Side-chain swaps in a minibinder against a MOSC domain-containing protein

The target was a MOSC domain-containing protein from unclassified Acidobacteriota.

Target sequence: MTSETRPHVRALFVSPRQGEPMQPRPQVLARAEHGFDGDAHARPGGSRQVLLLDAETLAALGVAPGALKENITTESLDVPRLQPGTRLRVGSALLEITKECTPCAFVESVQAGLLEKVRGRRGMLARVVEGGPIQVGDSVQVEKTKSENRNS

Starting binder sequence: MKKEFSKEVKRVIKELWEELDKFNKKTKEYDKAEDLLVHIDLLVYVRPLTKKKIKTIREYIKELLKLVKILKKRASQ

Co-folded model of the target and the binder:
Amino acid sequence: MTSETRPHVRALFVSPRQGEPMQPRPQVLARAEHGFDGDAHARPGGSRQVLLLDAETLAALGVAPGALKENITTESLDVPRLQPGTRLRVGSALLEITKECTPCAFVESVQAGLLEKVRGRRGMLARVVEGGPIQVGDSVQVEKTKSENRNS
Amino acid sequence: MKKEFSKEVKRVIKELWEELDKFNKKTKEYDKAEDLLVHIDLLVYVRPLTKKKIKTIREYIKELLKLVKILKKRASQ
């Protein structure tokens, strides 16, 4: 009845063209080192392949899923507390958190005053380490950061 | 003219995205340039285009061009 206590995918989005609204999808294909198939906002080979934002933050801000252009809306996952280097198993895909998404003037255009309210919770960017299909409802499992810290 | 501003910016950022895709993506300069370009995209493509957005876009483009110049120099070495 209520939301499950376990983290999961609440919604998935892509934008087929720059500047167009995010379109919900029941399923997406994540491609290693690229992002989601069909997403014009994906930046292959870099730190900005997938954007995650939690439904709880969106609800607290009074905006609908997808309004802040996230690719994955999570539920029961504390996205603002995720650290760079953290790996997430999301359905068949493995993602690695790269950095905080920086708020900009776009956020204020969604809702007056929103830019100040999103401080520290605008979402987290990730790269796709292992590709695969992701479906709405799939589990999101935080994996511990291990050998990734040895040299850098 | 504001209508012409939007058209000109969209043309410039398309060219800059194509250029940026050729650079080494693992440098601090690339990351800053990409961030600026992402923000310009959001400002110009998501309506409305206000006077504040226009001012911000101009500032971002100025900074972005400095970073691109550095990246081009590095790539030619």

Nothing was tested at the bench, so every structure and every effect on binding described here is a model's prediction.

1. In silico, the swap L42Y lowered affinity for the target. In the starting binder, Leu42 on helix 2 rested against the target's Lys69 and Phe106. The variant could not be placed on the target reliably, so its contacts were unknown. Tyrosine is larger than leucine and carries a polar hydroxyl, which may have suited this greasy patch poorly. The starting design remained the parent sequence, the best so far and the basis for the next variant.

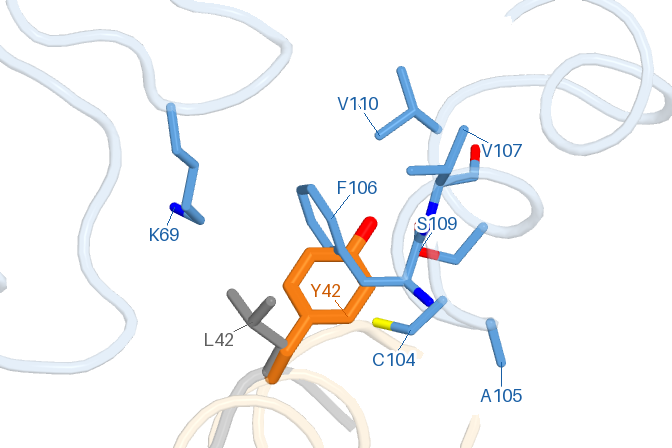
L42Y overlaid on the parent's pose near target Lys69 and Phe106, with the old side chain gray, the new one orange and target residues blue. In every panel, a dashed line is a polar contact in that particular model; the discussion ignores those that don't recur across predictions.

2. Per the model, D21W probably weakened binding. Asp21, on the binder's helix 1, had formed a salt bridge with the target's Arg43. Tryptophan has no negative charge to offer and needs far more room. Either difference could have mattered, but the variant gave no dependable complex to inspect. The swap was dropped.

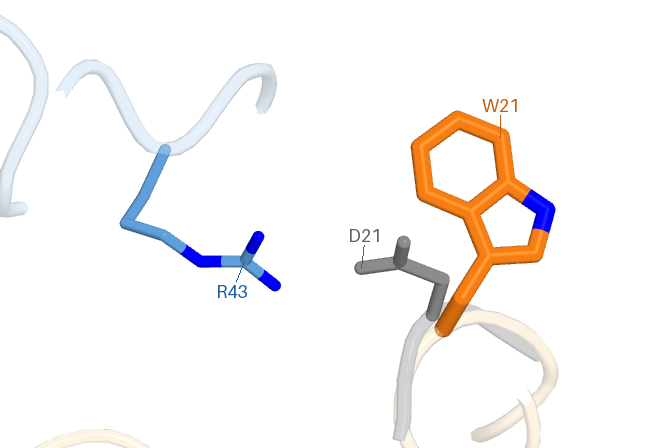
D21W overlaid on the parent's pose beside target Arg43.

3. Introducing E34P and L43V into the binder lowered its predicted affinity. On helix 2, Glu34 had paired with the target's Arg43 and Arg48, while Leu43 had touched the target's Ala105. Proline removes the charge and tends to disrupt helices, and valine has less reach than leucine. The binding position became uncertain, and the two effects could not be separated. Neither swap was kept.

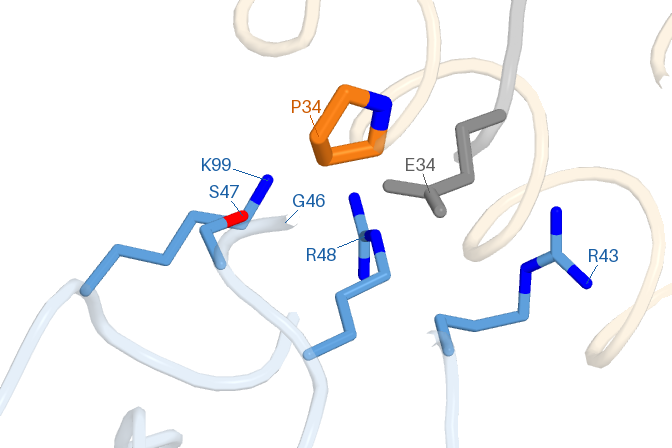
E34P overlaid on the parent's pose near target Arg43, Arg48 and Lys99.

4. Set against the parent sequence, E34D outperformed it in the prediction. The shorter acid gave up glutamate's contacts with target Arg48, but kept the salt bridge to Arg43 and lay against that residue. Elsewhere, binder Lys25 gained a hydrogen bond to the backbone of target Pro44, binder Asp31 gained one to Ser47, and binder Asp35 formed a salt bridge with Lys99. Binder His39 lost its packing against Thr102. Keeping the charge on a shorter side chain may have let the neighboring polar groups settle more favorably. This variant became the parent sequence.

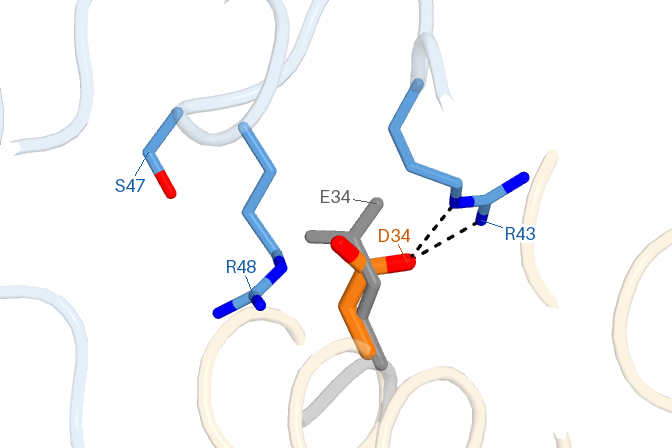
E34D with target Arg43, Ser47 and Arg48.

5. In silico, H39F raised affinity for the target. In the parent, His39 on helix 2 packed only against target Cys104, whereas phenylalanine covered both Cys104 and Thr102. Binder Val46 also reached target Ser109, although binder Asp21 lost its salt bridge to Arg43. A slightly larger, nonpolar ring plausibly fitted this surface better than histidine's polar one. The swap was carried forward.

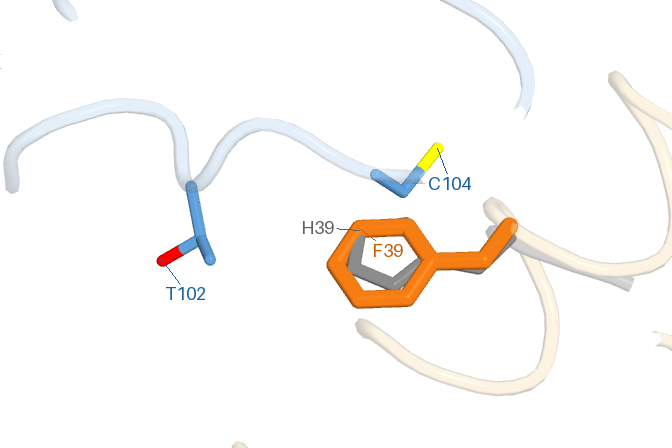
H39F with target Thr102 and Cys104.

6. Per the model, K53I probably boosted affinity. Lys53, on the binder's helix 3, had only grazed target Ser109, and isoleucine made no lasting contact with the target. Binder Leu43, however, now packed against target Phe106. The benefit may have been indirect, perhaps through the way the binder's helices sat together, since the contacts at position 53 did not explain it. Ile53 joined the parent sequence.

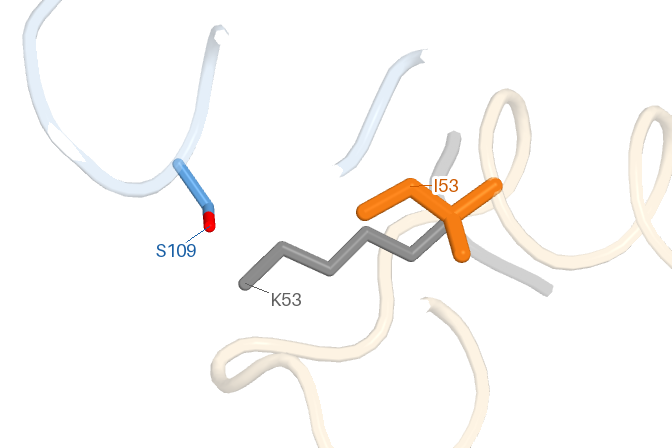
K53I with target Ser109.

7. Introducing L43Y into the binder sharply lowered its predicted affinity. Leu43 had packed against Ala105 and Phe106 on a target helix, and tyrosine touched the same pair. The unchanged partners left the loss unexplained, though a bulky ring with a hydroxyl may have fitted less comfortably than an aliphatic side chain. Touching the same residues evidently did not guarantee an equally good fit. Leucine stayed.

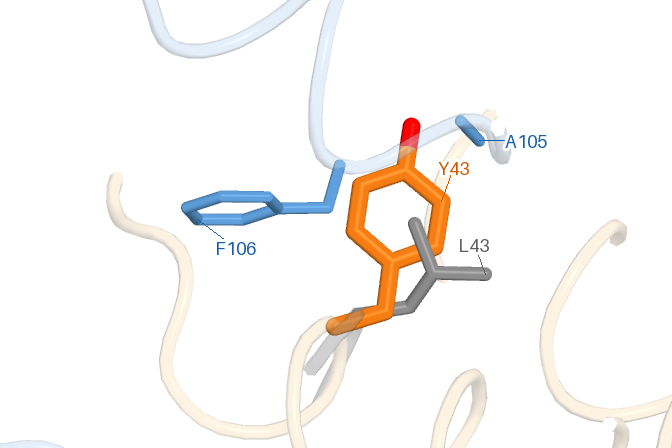
L43Y with target Ala105 and Phe106.

8. Compared with the parent sequence, D35E roughly matched it in predicted binding. Asp35 on helix 2 had formed salt bridges with target Arg48 and Lys99, while glutamate engaged only Arg48. That arginine also gained salt bridges from binder Asp31 and Asp34 and a backbone hydrogen bond with Asp31, but lost its packing with binder Val38. The acidic cluster seemed to have exchanged partners without net benefit, and the parent was retained.

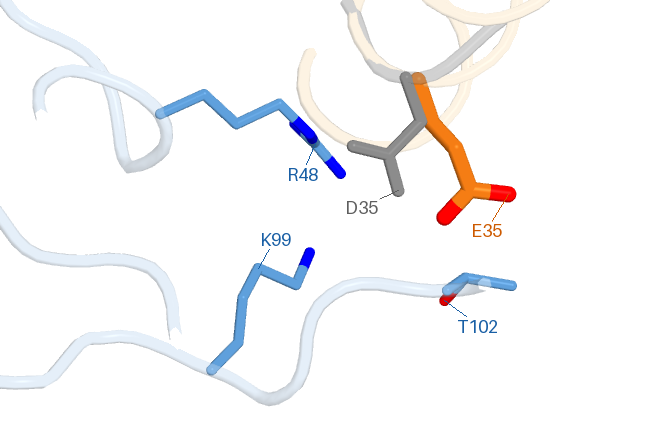
D35E with target Arg48, Lys99 and Thr102.

9. In silico, W17R together with L43I raised affinity for the target. Trp17 on helix 1 had lain against target Gln18 and Arg43. Its replacement put a positive charge near Arg43, which is normally unfavorable, yet binder Asp21 regained its salt bridge to that residue. Ile43 kept leucine's contacts with target Ala105 and Phe106. The restored bridge or a closer fit by the branched isoleucine might have helped, but neither swap was tested alone. Both entered the parent sequence.

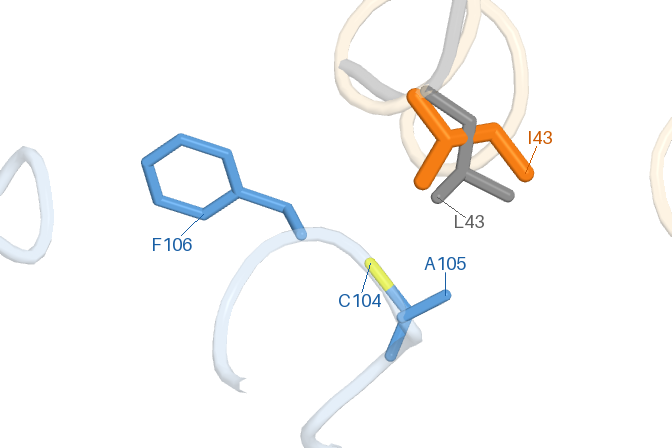
L43I with target Cys104, Ala105 and Phe106.

10. Per the model, R17K with L37Y probably lowered affinity by a wide margin. Binder Arg17 had sat close to target Arg43, and Leu37 on helix 2 had merely brushed it. Lysine preserved the positive charge, so tyrosine was the larger chemical change, but the loss could not be assigned to either. No reliable binding position emerged, and both swaps were discarded.

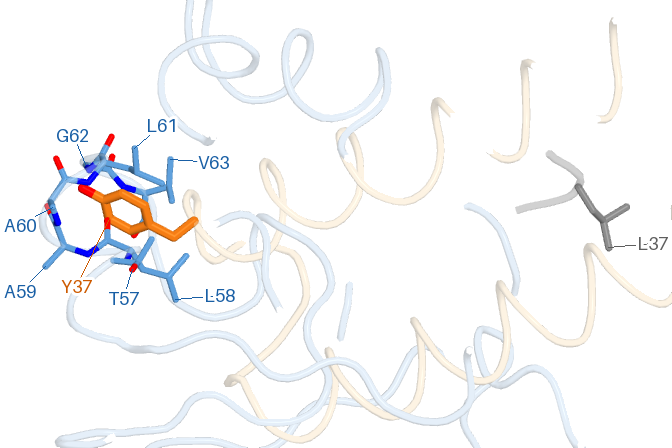
L37Y overlaid on the parent's pose, with target Thr57 through Val63 drawn.

11. Introducing F39V into the binder reduced its predicted affinity. Phe39 had spanned target Thr102 and Cys104, but valine reached only Cys104. Histidine had shown the same limited packing just before phenylalanine replaced it, which suggested that this position rewarded a nonpolar side chain large enough to cover both residues. Phe39 stayed.

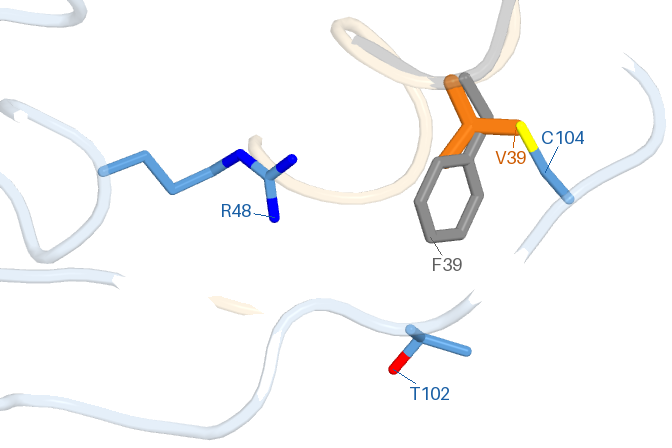
F39V with target Arg48, Thr102 and Cys104.

12. Set against the parent sequence, L42V with Y45H fell far short of it in the prediction. On helix 2, Val42 still met target Lys69 and Phe106, and His45 still met target Gln18 and Gly19. Binder Arg17 even gained packing against Arg43, and binder Asp41 a hydrogen bond to Gln18. Both new side chains were smaller and may have filled the interface less completely, but their separate effects were unknown. The pair was dropped.

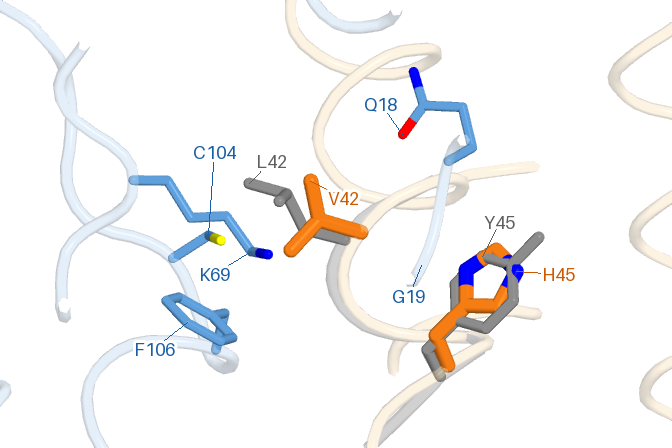
L42V and Y45H with target Gln18, Gly19, Lys69 and Phe106.

13. In silico, L37I with V38A greatly lowered affinity for the target. Binder Val38 had packed against target Arg43 and Arg48, while its neighbor Leu37 had hardly reached the target. The model could not settle on a complex for the variant. Alanine may have left a gap beside the arginines, or isoleucine's branching may have disturbed helix 2. The parent sequence was unchanged.

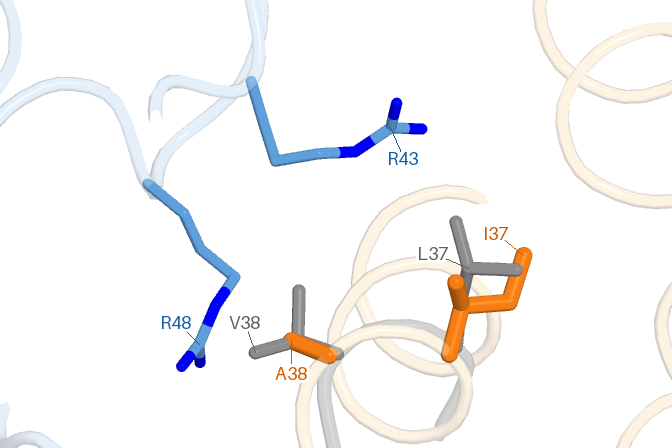
V38A and L37I overlaid on the parent's pose near target Arg43 and Arg48.

14. Per the model, L37E probably weakened binding severely. An acid near target Arg43 might have seemed attractive, yet the variant had no trustworthy placement. This swap isolated binder position 37, and leucine's faint target contact could hardly account for so large a loss. Leu37 may instead have supported the binder's own fold, a role that a charged side chain would fill badly. Leucine was kept.

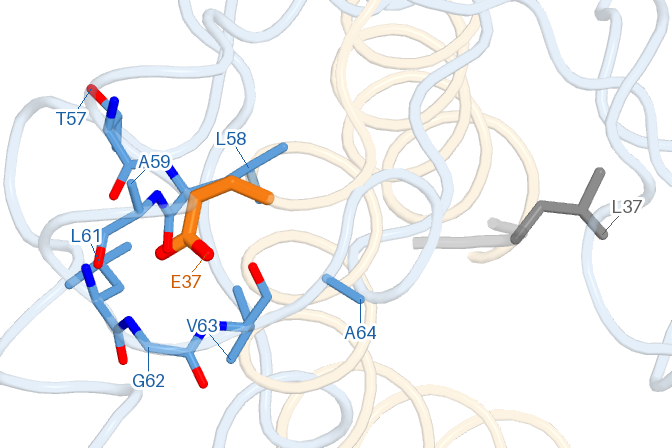
L37E overlaid on the parent's pose, with target Thr57, Leu58, Leu61 and Val63 among the residues drawn.

15. Introducing V38Y into the binder lowered its predicted affinity. Valine had touched both target Arg43 and Arg48, whereas tyrosine packed only against Arg48. Binder Arg17 gained packing against Arg43, apparently without making up the difference. The space beside the two arginines seemed better suited to a compact branched side chain than to a long aromatic one. The swap was not retained.

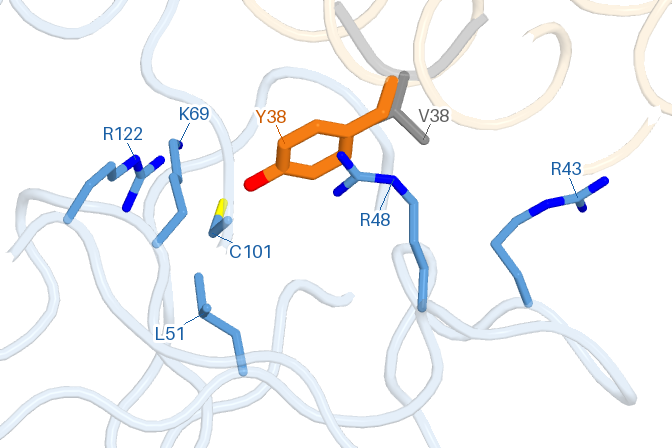
V38Y with target Arg43, Arg48, Lys69 and Arg122 among the residues drawn.

16. Compared with the parent sequence, L37P with Y45F performed far worse in the prediction. Binder Leu37 had made only a glancing contact with target Arg43, and Tyr45 had rested on target Gln18 and Gly19. The variant's position on the target was unresolved. Proline within helix 2 was a likely cause, but the effect of removing tyrosine's hydroxyl was not tested separately. Neither swap was carried forward.

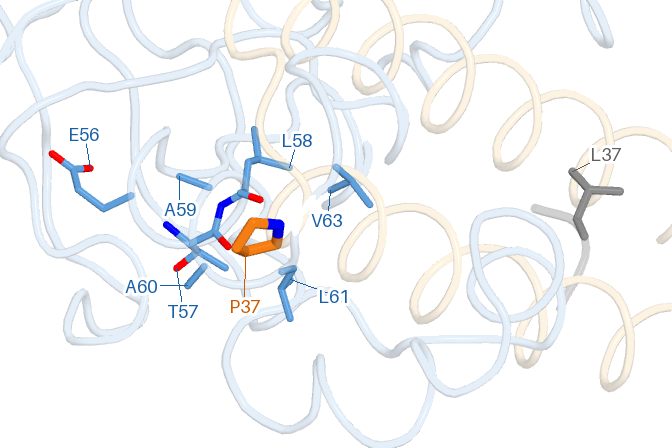
L37P overlaid on the parent's pose, with target Glu56 through Leu61 and Val63 drawn.

17. In silico, K25M strongly lowered affinity for the target. Lys25, in a binder loop, had packed against target Gly45 and made a hydrogen bond to the backbone of Pro44. Methionine kept the packing but lost the bond, while binder Arg17 gained contact with Arg43. Methionine resembles lysine in length but lacks its charged amino group, so that polar tip probably mattered here. Lys25 stayed.

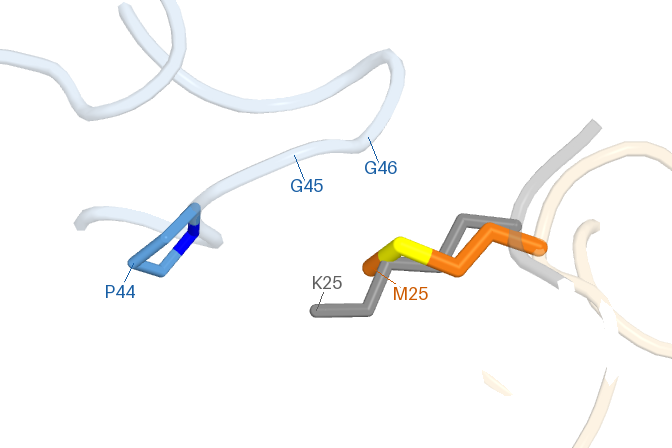
K25M with target Pro44, Gly45 and Gly46.

The best design overall was variant 9, carrying W17R, E34D, H39F, L43I and K53I. Its modelled interface was confident, and it was predicted to bind far better than the starting design.

Final binder sequence: MKKEFSKEVKRVIKELREELDKFNKKTKEYDKADDLLVFIDLIVYVRPLTKKIIKTIREYIKELLKLVKILKKRASQ

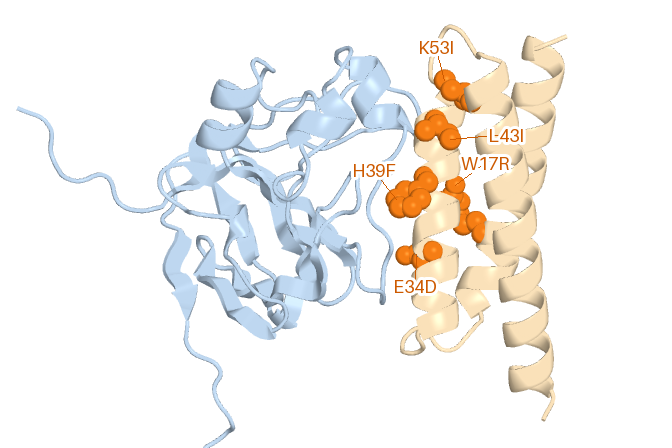
The whole final complex, with the target pale blue, the binder pale orange and the side chains that differ from the start as orange spheres.

The predictions favored a binder that met the target's basic residues with acids: Asp21 and Asp34 for Arg43, Asp35 for Arg48 and Lys99, and Asp31 for Lys99 and Ser47. Aspartate beat glutamate at binder position 34, while either served at 35. Nearby, the model preferred a compact Val38 against the two arginines and the hydrogen-bond donor Lys25 at the target's Pro44 backbone.

The rest of the modelled interface depended on well-sized, largely nonpolar side chains. Binder Phe39 covered target Thr102 and Cys104, while Leu42, Ile43 and Val46 surrounded target Phe106. Binder Tyr45 lay against Gln18 and Gly19, though it was never changed alone. Ile53 was favored despite making no steady target contact, and Arg17 and Ile43 were supported only as a pair.

The predictions argued against tyrosine at binder positions 38, 42 and 43, tryptophan at 21, valine at 39 and methionine at 25. Both variants with proline in helix 2 fared poorly, as did every variant that replaced Leu37, so the model favored preserving that helix, including a leucine that scarcely met the target.